Side-chain swaps in a minibinder against a MerR family regulator

The target is a MerR family transcriptional regulator from a Planctomycetota bacterium.

Target sequence: MAEKGVTVTSPKSLVPEKRFRIGEIVQHLGIGRQTLHNYTMLGLIEPVARTRGGHRLYNEDVFKRLARIDEMKTRGMKLLEIRDAFQAEDRSSERSVEC

Starting binder sequence: MKVNKEDKEELISAYKRYLELRPKYNEDDEDISEEFYEAIEDLIELVAAIKAGYDSEDEYMEQIEKIVNKENNEEFLEDFYKEVISQ

In silico complex, binder last:
Amino acid sequence: MAEKGVTVTSPKSLVPEKRFRIGEIVQHLGIGRQTLHNYTMLGLIEPVARTRGGHRLYNEDVFKRLARIDEMKTRGMKLLEIRDAFQAEDRSSERSVEC
Amino acid sequence: MKVNKEDKEELISAYKRYLELRPKYNEDDEDISEEFYEAIEDLIELVAAIKAGYDSEDEYMEQIEKIVNKENNEEFLEDFYKEVISQ
Repeated sequence: MAEKGVTVTSPKSLVPEKRFRIGEIVQHLGIGRQTLHNYTMLGLIEPVARTRGGHRLYNEDVFKRLARIDEMKTRGMKLLEIRDAFQAEDRSSERSVEC
Repeated sequence: MKVNKEDKEELISAYKRYLELRPKYNEDDEDISEEFYEAIEDLIELVAAIKAGYDSEDEYMEQIEKIVNKENNEEFLEDFYKEVISQ
């Protein structure tokens, strides 16, 4: 579990947050574009910003979330079951910042 | 299935956007690729809302899941569109 700093920023918080277009995620992981769009539509991953042209941007946490989705799918979970699990987990540990 | 006038007009508009982008699709052009798949998303969300009857978030999300799990969701969306415009 990542610990919350008091007023002193961690080295990670001093670095500008990296942002990724869907195509960059595809190139890093080899996941299909349709799959990423489906996951966004179902709320399994969420963009953190949009470009001026309205295109979605994701932060680094998306890669850990995608790995977890793949693991849960391998265990036979349906996409909405995965969404519900994330919602329950996110509610109970809102301070969790995954790097 | 009967679709009200407002939903039919929205479906026609969304399907036209999808048709405009389909021949332009180029997986090496990130902007066009994202716009194309977002047009498919818009269609999926609209069809799911129509099929769920706007009554329940759970029914809406279940319709989304059903459509995205289809092996060829574009064919499904085309068939639904053709059914609606023939009414």

All structures and outcomes here are computed, with effects judged from interface scores rather than measured in experiments.

1. The binder takes three swaps: E to R at position 65, V to A at position 68 and N to S at position 73. In its third helix, E65 hydrogen-bonds to the backbone of target L79 and L80, and V68 rests against target N38; in its fourth, N73 grazes target Q34. The variant is far inferior by the score, so the starting design remains the parent sequence. No reliable bound arrangement emerges. Arginine cannot accept hydrogen bonds as glutamate does, which is a plausible cause, though the other swaps may contribute.

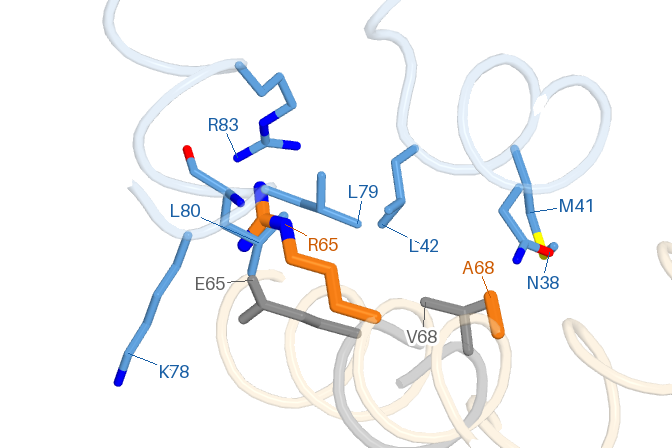
Binder swaps E to R at 65 and V to A at 68, overlaid on the parent's pose near target N38, L79 and L80, with old side chains gray, new ones orange and target residues blue. Each close-up shows one of several predicted models, with close polar atoms joined by dashes; only those that persist from model to model count as bonds in the text.

2. This trial changes I to E at position 12 and S to A at position 33. Binder I12, in the first helix, has no lasting contact with the target, while S33, in the second, lies against target R33. The pair is predicted to be beneficial, and both swaps enter the parent sequence. Binder A33 still meets target R33, and E12 stays out of the interface, so the contacts do not explain the gain. Alanine favors a helix more than serine does, but neither swap is tested alone.

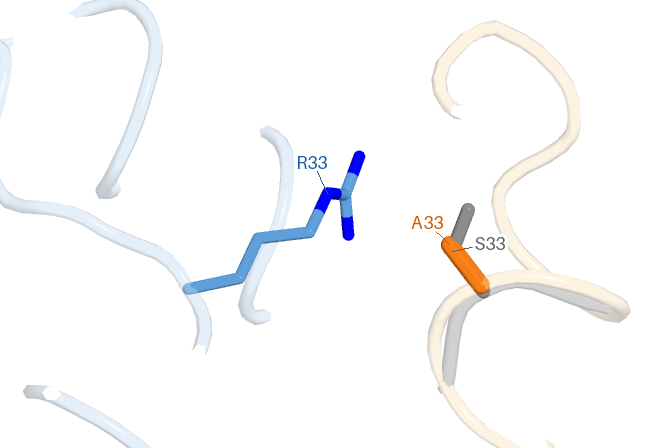
The binder's S to A swap at 33, beside target R33.

3. The binder's second helix receives I to S at position 40 and E to W at position 45. Its I40 only brushes target Q34, and its E45 leans on target M41. By the score, the result is far inferior, and the parent sequence stands. Binder S40 has no steady partner, yet W45 keeps the M41 contact and hydrogen-bonds to that residue's backbone. Binder E57 also gains a salt bridge to target R83, and binder V68 reaches M41. These additions do not account for the decline; serine may weaken the helix, or tryptophan may fit awkwardly.

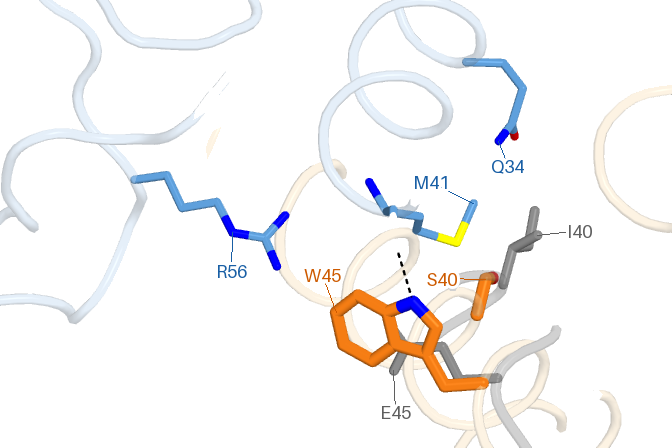
Binder swaps E to W at 45 and I to S at 40, with target Q34, M41 and R56.

4. The swaps are E to D at position 30, E to Q at position 35 and E to K at position 65. Binder E30 hydrogen-bonds to the backbone of target G23 and forms a salt bridge with target R33. Binder E35 skims target H55, and binder E65 holds the backbone of target L79 and L80. The combination is predicted to be strongly deleterious and is dropped. It cannot be placed on the target with confidence. As in trial 1, a positive charge at 65 is suspect, although shortening residue 30 could also matter.

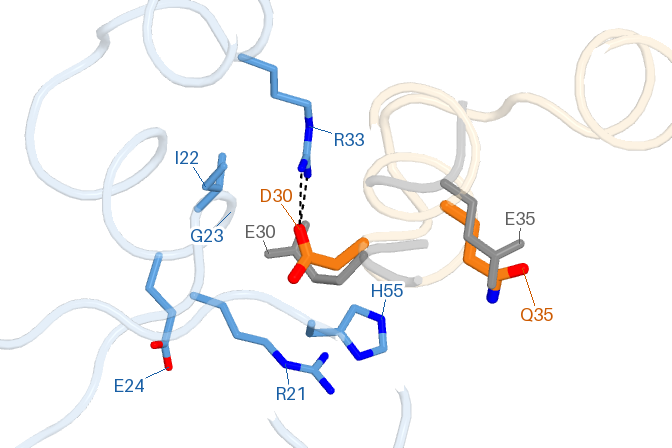
Binder swaps E to D at 30 and E to Q at 35, near target R21, G23, R33 and H55.

5. Two binder charges are reversed, E to K at position 6 and E to K at position 62. E6 has no regular partner on the target, and E62 only grazes target L80. The change is predicted to be neutral, and the parent sequence is kept. Each lysine behaves like the glutamate it replaces, suggesting that charge matters little at these peripheral sites.

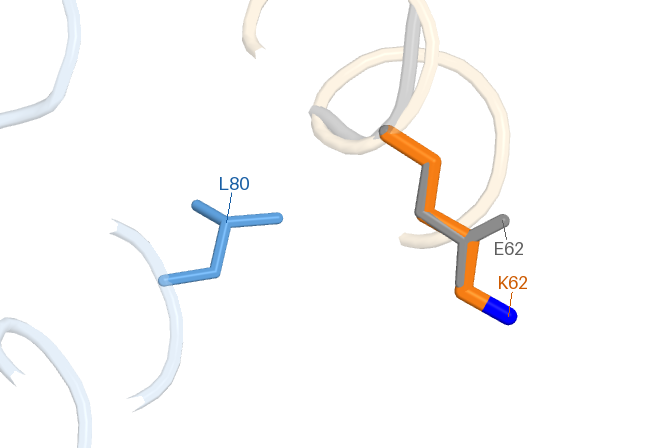
The binder's E to K swap at 62, beside target L80.

6. Here the swaps are E to A at position 27, in a binder loop, and E to H at position 35. The old glutamates make glancing contact with target R33 and H55, respectively. The variant is inferior by the score and is set aside. Neither new residue keeps a steady contact. Even loosely engaged acids may help by attracting this arginine-rich part of the target from a distance.

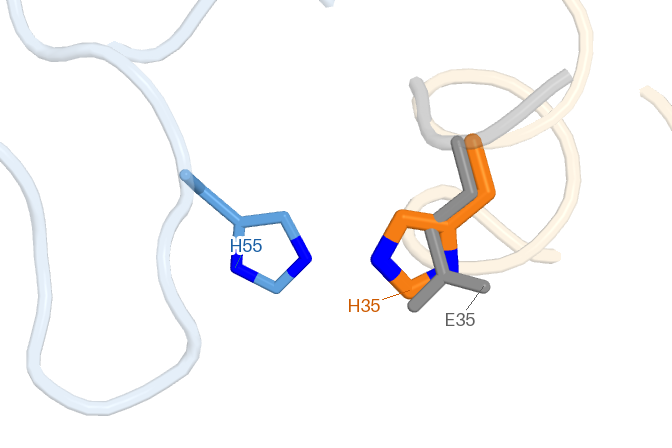
The binder's E to H swap at 35, beside target H55.

7. The binder's third helix takes E to W at position 65 and N to L at position 69. Its E65 bonds to the backbone of target L79 and L80, while its N69 just reaches L79. These swaps are predicted to be deleterious and are not kept. Binder W65 lies against target L42, L79, L80 and R83 without the hydrogen bonds, and L69 remains marginal. Binder V68 gains target M41 and L42, but binder M61 loses L42 and L80, and binder D31 no longer rests on target H55. The large ring probably competes with M61 while failing to replace glutamate's polar interactions.

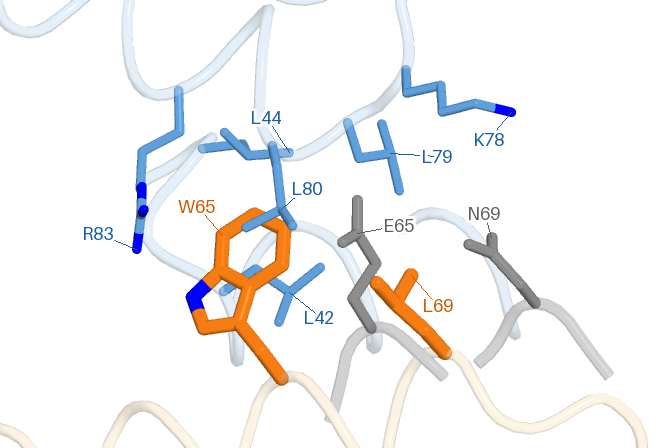
Binder swaps E to W at 65 and N to L at 69, with target L42, L79, L80 and R83.

8. This trial pairs I to F at position 44 with N to L at position 73. Binder I44 sits against target M41, and binder N73 brushes target Q34. The score rates the pair inferior, leaving the parent sequence unchanged. Both new residues keep those contacts, but binder E38 loses its salt bridge to target R56, and binder E45 parts from M41. The bulkier phenylalanine may nudge the second helix out of position.

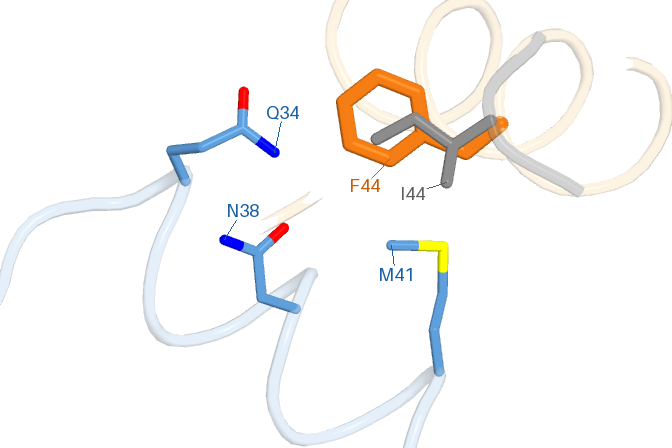
The binder's I to F swap at 44, near target Q34, N38 and M41.

9. The binder changes by E to K at position 34, V to E at position 68 and N to F at position 69. Its E34 forms a salt bridge with target R21, touches target H55 and hydrogen-bonds to the backbone of target R56. Its V68 meets target N38, and its N69 skims target L79. The predicted effect is strongly deleterious, and nothing is carried forward. With no dependable model of the complex, the reason is uncertain. Lysine would probably repel R21, and glutamate at 68 would bring a charge close to nonpolar surface.

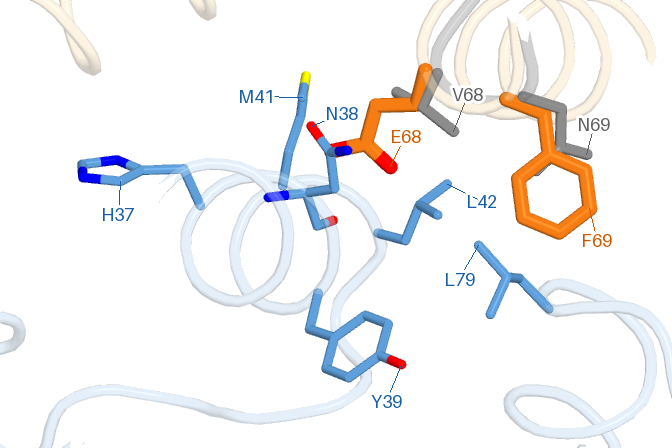
Binder swaps V to E at 68 and N to F at 69, overlaid on the parent's pose near target N38, M41, L42 and L79.

10. Three aromatic residues enter: I to W at position 64, V to H at position 68 and N to Y at position 73. Binder I64 nestles against target M41 and L42, binder V68 contacts target N38, and binder N73 grazes target Q34. Far inferior by the score, this variant is discarded. It finds no convincing placement on the target. The rings may be too large for space that suits aliphatic side chains.

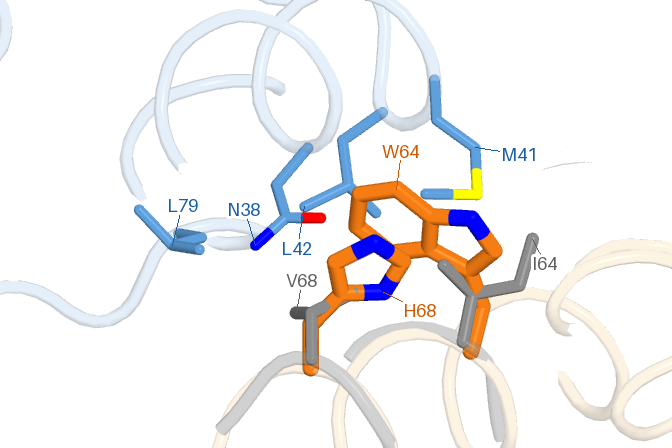
Binder swaps I to W at 64 and V to H at 68, overlaid on the parent's pose with target N38, M41, L42 and L79.

11. The swaps are E to P at position 41 and E to D at position 45. Binder E41 hydrogen-bonds to target H37 and forms a salt bridge with target R56, and both glutamates touch target M41. The pair is predicted to be strongly deleterious, so the parent sequence stays. No trustworthy complex results. Proline is the likelier cause, since it removes the carboxylate and lacks the backbone NH that a helix relies on, but its effect is not isolated.

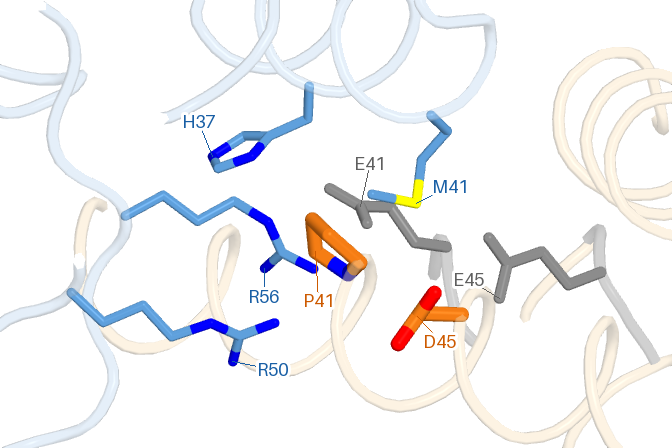
Binder swaps E to P at 41 and E to D at 45, with target H37, M41, R50 and R56.

12. This trial combines D to E at position 31, A to S at position 33 and I to K at position 40. Binder D31 pairs with target R21 and touches target H55, binder A33 meets target R33, and binder I40 brushes target Q34. The outcome is far inferior by the score, and the swaps are dropped. Binder E31 and K40 add hydrogen bonds to H55 and Q34, respectively, and S33 keeps its contact. However, target R56 loses both its backbone bond to binder E34 and its salt bridge to binder E38. Those losses may outweigh the new bonds.

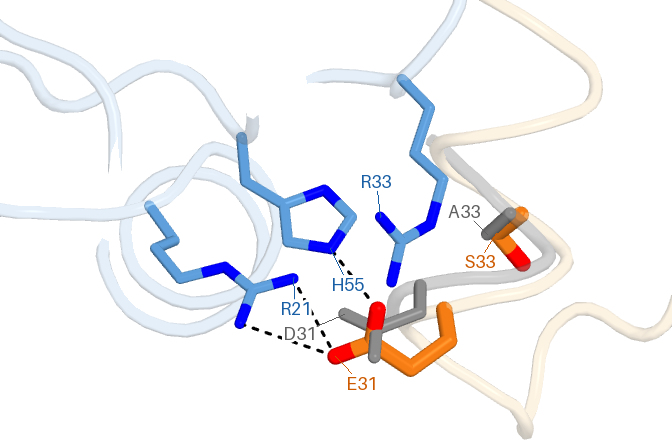
Binder swaps D to E at 31 and A to S at 33, near target R21, R33 and H55.

13. The second helix takes E to V at position 30, I to M at position 44 and E to F at position 45. Binder E30 engages target G23 and R33, while binder I44 and E45 lie against target M41. Together the swaps are predicted to be strongly deleterious, and none is retained. Binder M44 and F45 still touch M41, but V30 only skims target R21 and R33. Valine can supply neither the hydrogen bond nor the salt bridge, which probably explains part of the decline.

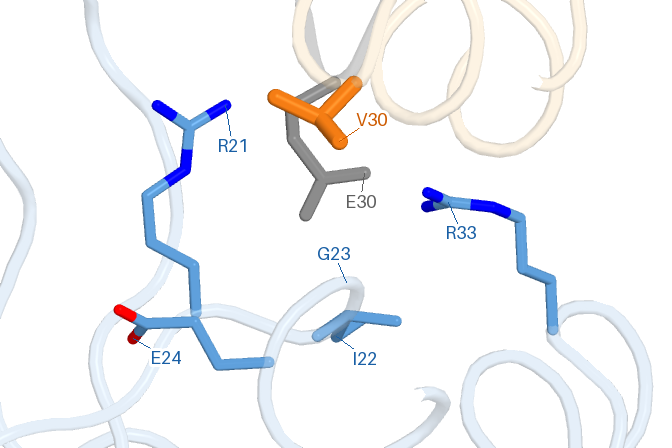
The binder's E to V swap at 30, with target R21, G23 and R33.

14. The binder receives E to Q at position 27, A to W at position 33 and I to L at position 44. Its E27 grazes target R33, its A33 lies directly against that arginine, and its I44 touches target M41. By the score, the variant is far inferior to the parent sequence, which is kept. The modelled placement is too uncertain to assign contacts. Tryptophan may crowd R33 where alanine and serine both fit, though the other swaps cannot be excluded.

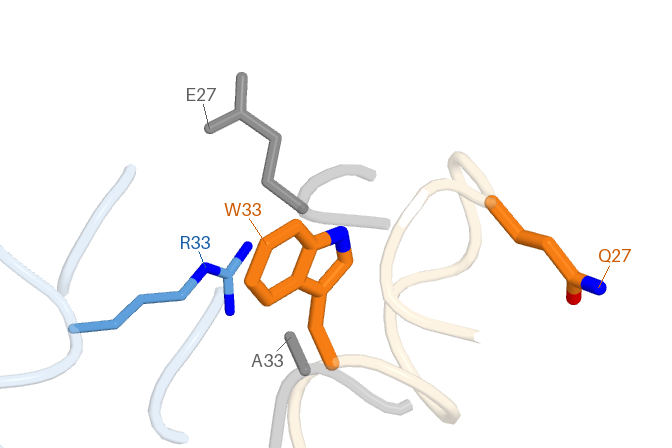
Binder swaps A to W at 33 and E to Q at 27, beside target R33.

15. The swaps are E to S at position 6, E to D at position 34 and V to S at position 47. Of these binder residues, only E34 steadily contacts the target, at R21, H55 and R56. The set is predicted to be neutral and is not adopted. Binder D34 keeps the R21 salt bridge and trades the other contacts for a bridge to target R33, while neither serine engages. Compared with trial 9, this suggests that negative charge matters more than length at 34.

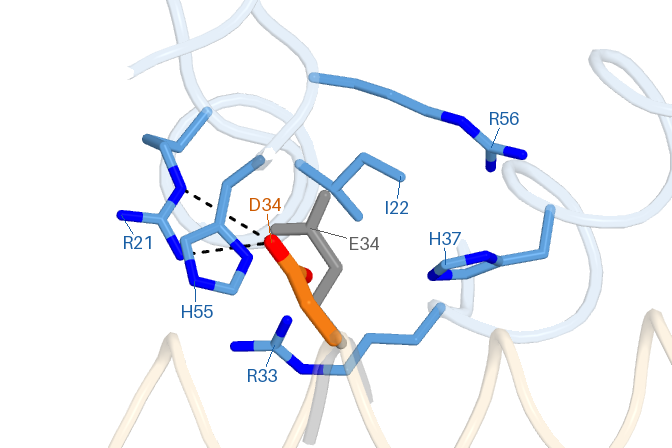
The binder's E to D swap at 34, among target R21, R33, H55 and R56.

16. Two binder side chains shrink, Y to N at position 37 and I to V at position 44. Y37 spreads across target R33, Q34 and H37, and binder I44 meets target M41. This variant proves inferior by the score, and the parent sequence remains. Binder N37 retains R33 and H37 but loses Q34, while V44 still reaches M41. Less surface is probably buried, particularly without the broad tyrosine ring.

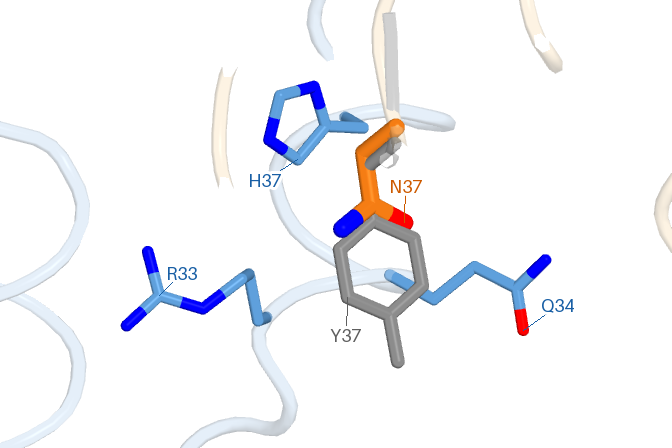
The binder's Y to N swap at 37, with target R33, Q34 and H37.

17. This trial combines E to D at position 35, M to F at position 61 and I to M at position 64. Binder E35 skims target H55, binder M61 touches target L42 and L80, and binder I64 rests on target M41 and L42. The combination is predicted to be beneficial and becomes the parent sequence. Binder D35 now lies against H55 and hydrogen-bonds to it, F61 adds target L79 and R83, and M64 keeps the isoleucine's partners. Binder E62 settles against L80, while binder E65 shifts its packing from L80 to L79 and keeps its backbone bonds. Fuller coverage of the leucines and the new polar contact may both help, but no swap can be credited alone.

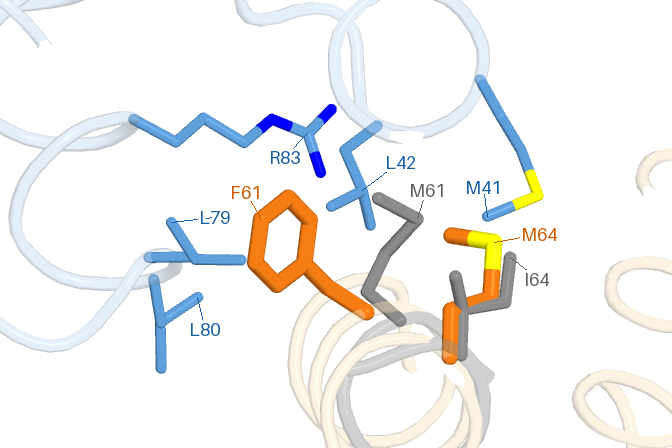
Binder swaps M to F at 61 and I to M at 64, with target M41, L42, L79, L80 and R83.

The best design overall comes from trial 17 and is far superior to the start by the score. It carries I to E at position 12, S to A at position 33, E to D at position 35, M to F at position 61 and I to M at position 64, and its interface is predicted with confidence.

Final binder sequence: MKVNKEDKEELESAYKRYLELRPKYNEDDEDIAEDFYEAIEDLIELVAAIKAGYDSEDEYFEQMEKIVNKENNEEFLEDFYKEVISQ

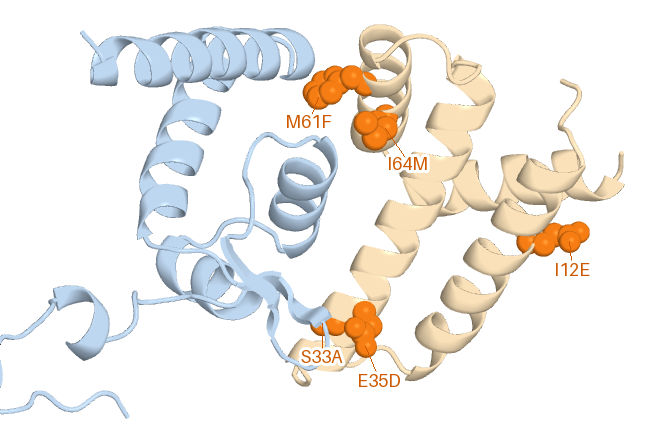
The whole final complex, with the target pale blue, the binder pale orange and side chains that differ from the start shown as orange spheres.

The predictions favor an acidic second helix facing the target's arginines. Binder E30 pairs with target R33 and bonds to the backbone of target G23, binder D31 and E34 pair with target R21, and binder E38 and E41 hold target R56, with E38 also reaching target R50. Aspartate appears tolerated at binder position 34, and at 35 it bonds to target H55. Among these acids, the favored binder has a small residue at 33, a broad aromatic at 37 and isoleucine at 44, against target M41.

On the binder's third helix, the predictions favor fitted nonpolar side chains: phenylalanine at 61 over target L42, L79 and L80, methionine at 64 against target M41 and L42, and valine at 68 beside target N38. They also favor glutamate at binder position 65, probably because it accepts hydrogen bonds from exposed backbone NH groups where a target helix begins.

Because the swaps come in groups, advice on any single position is an inference. With that caution, the predictions argue against positive charge at binder positions 34 and 65, loss of the acid at 30, proline within the second helix, and large rings at 33, 44, 45, 64 or 65. Extra contacts alone do not promise stronger predicted binding, especially when existing salt bridges or backbone hydrogen bonds are given up to make them.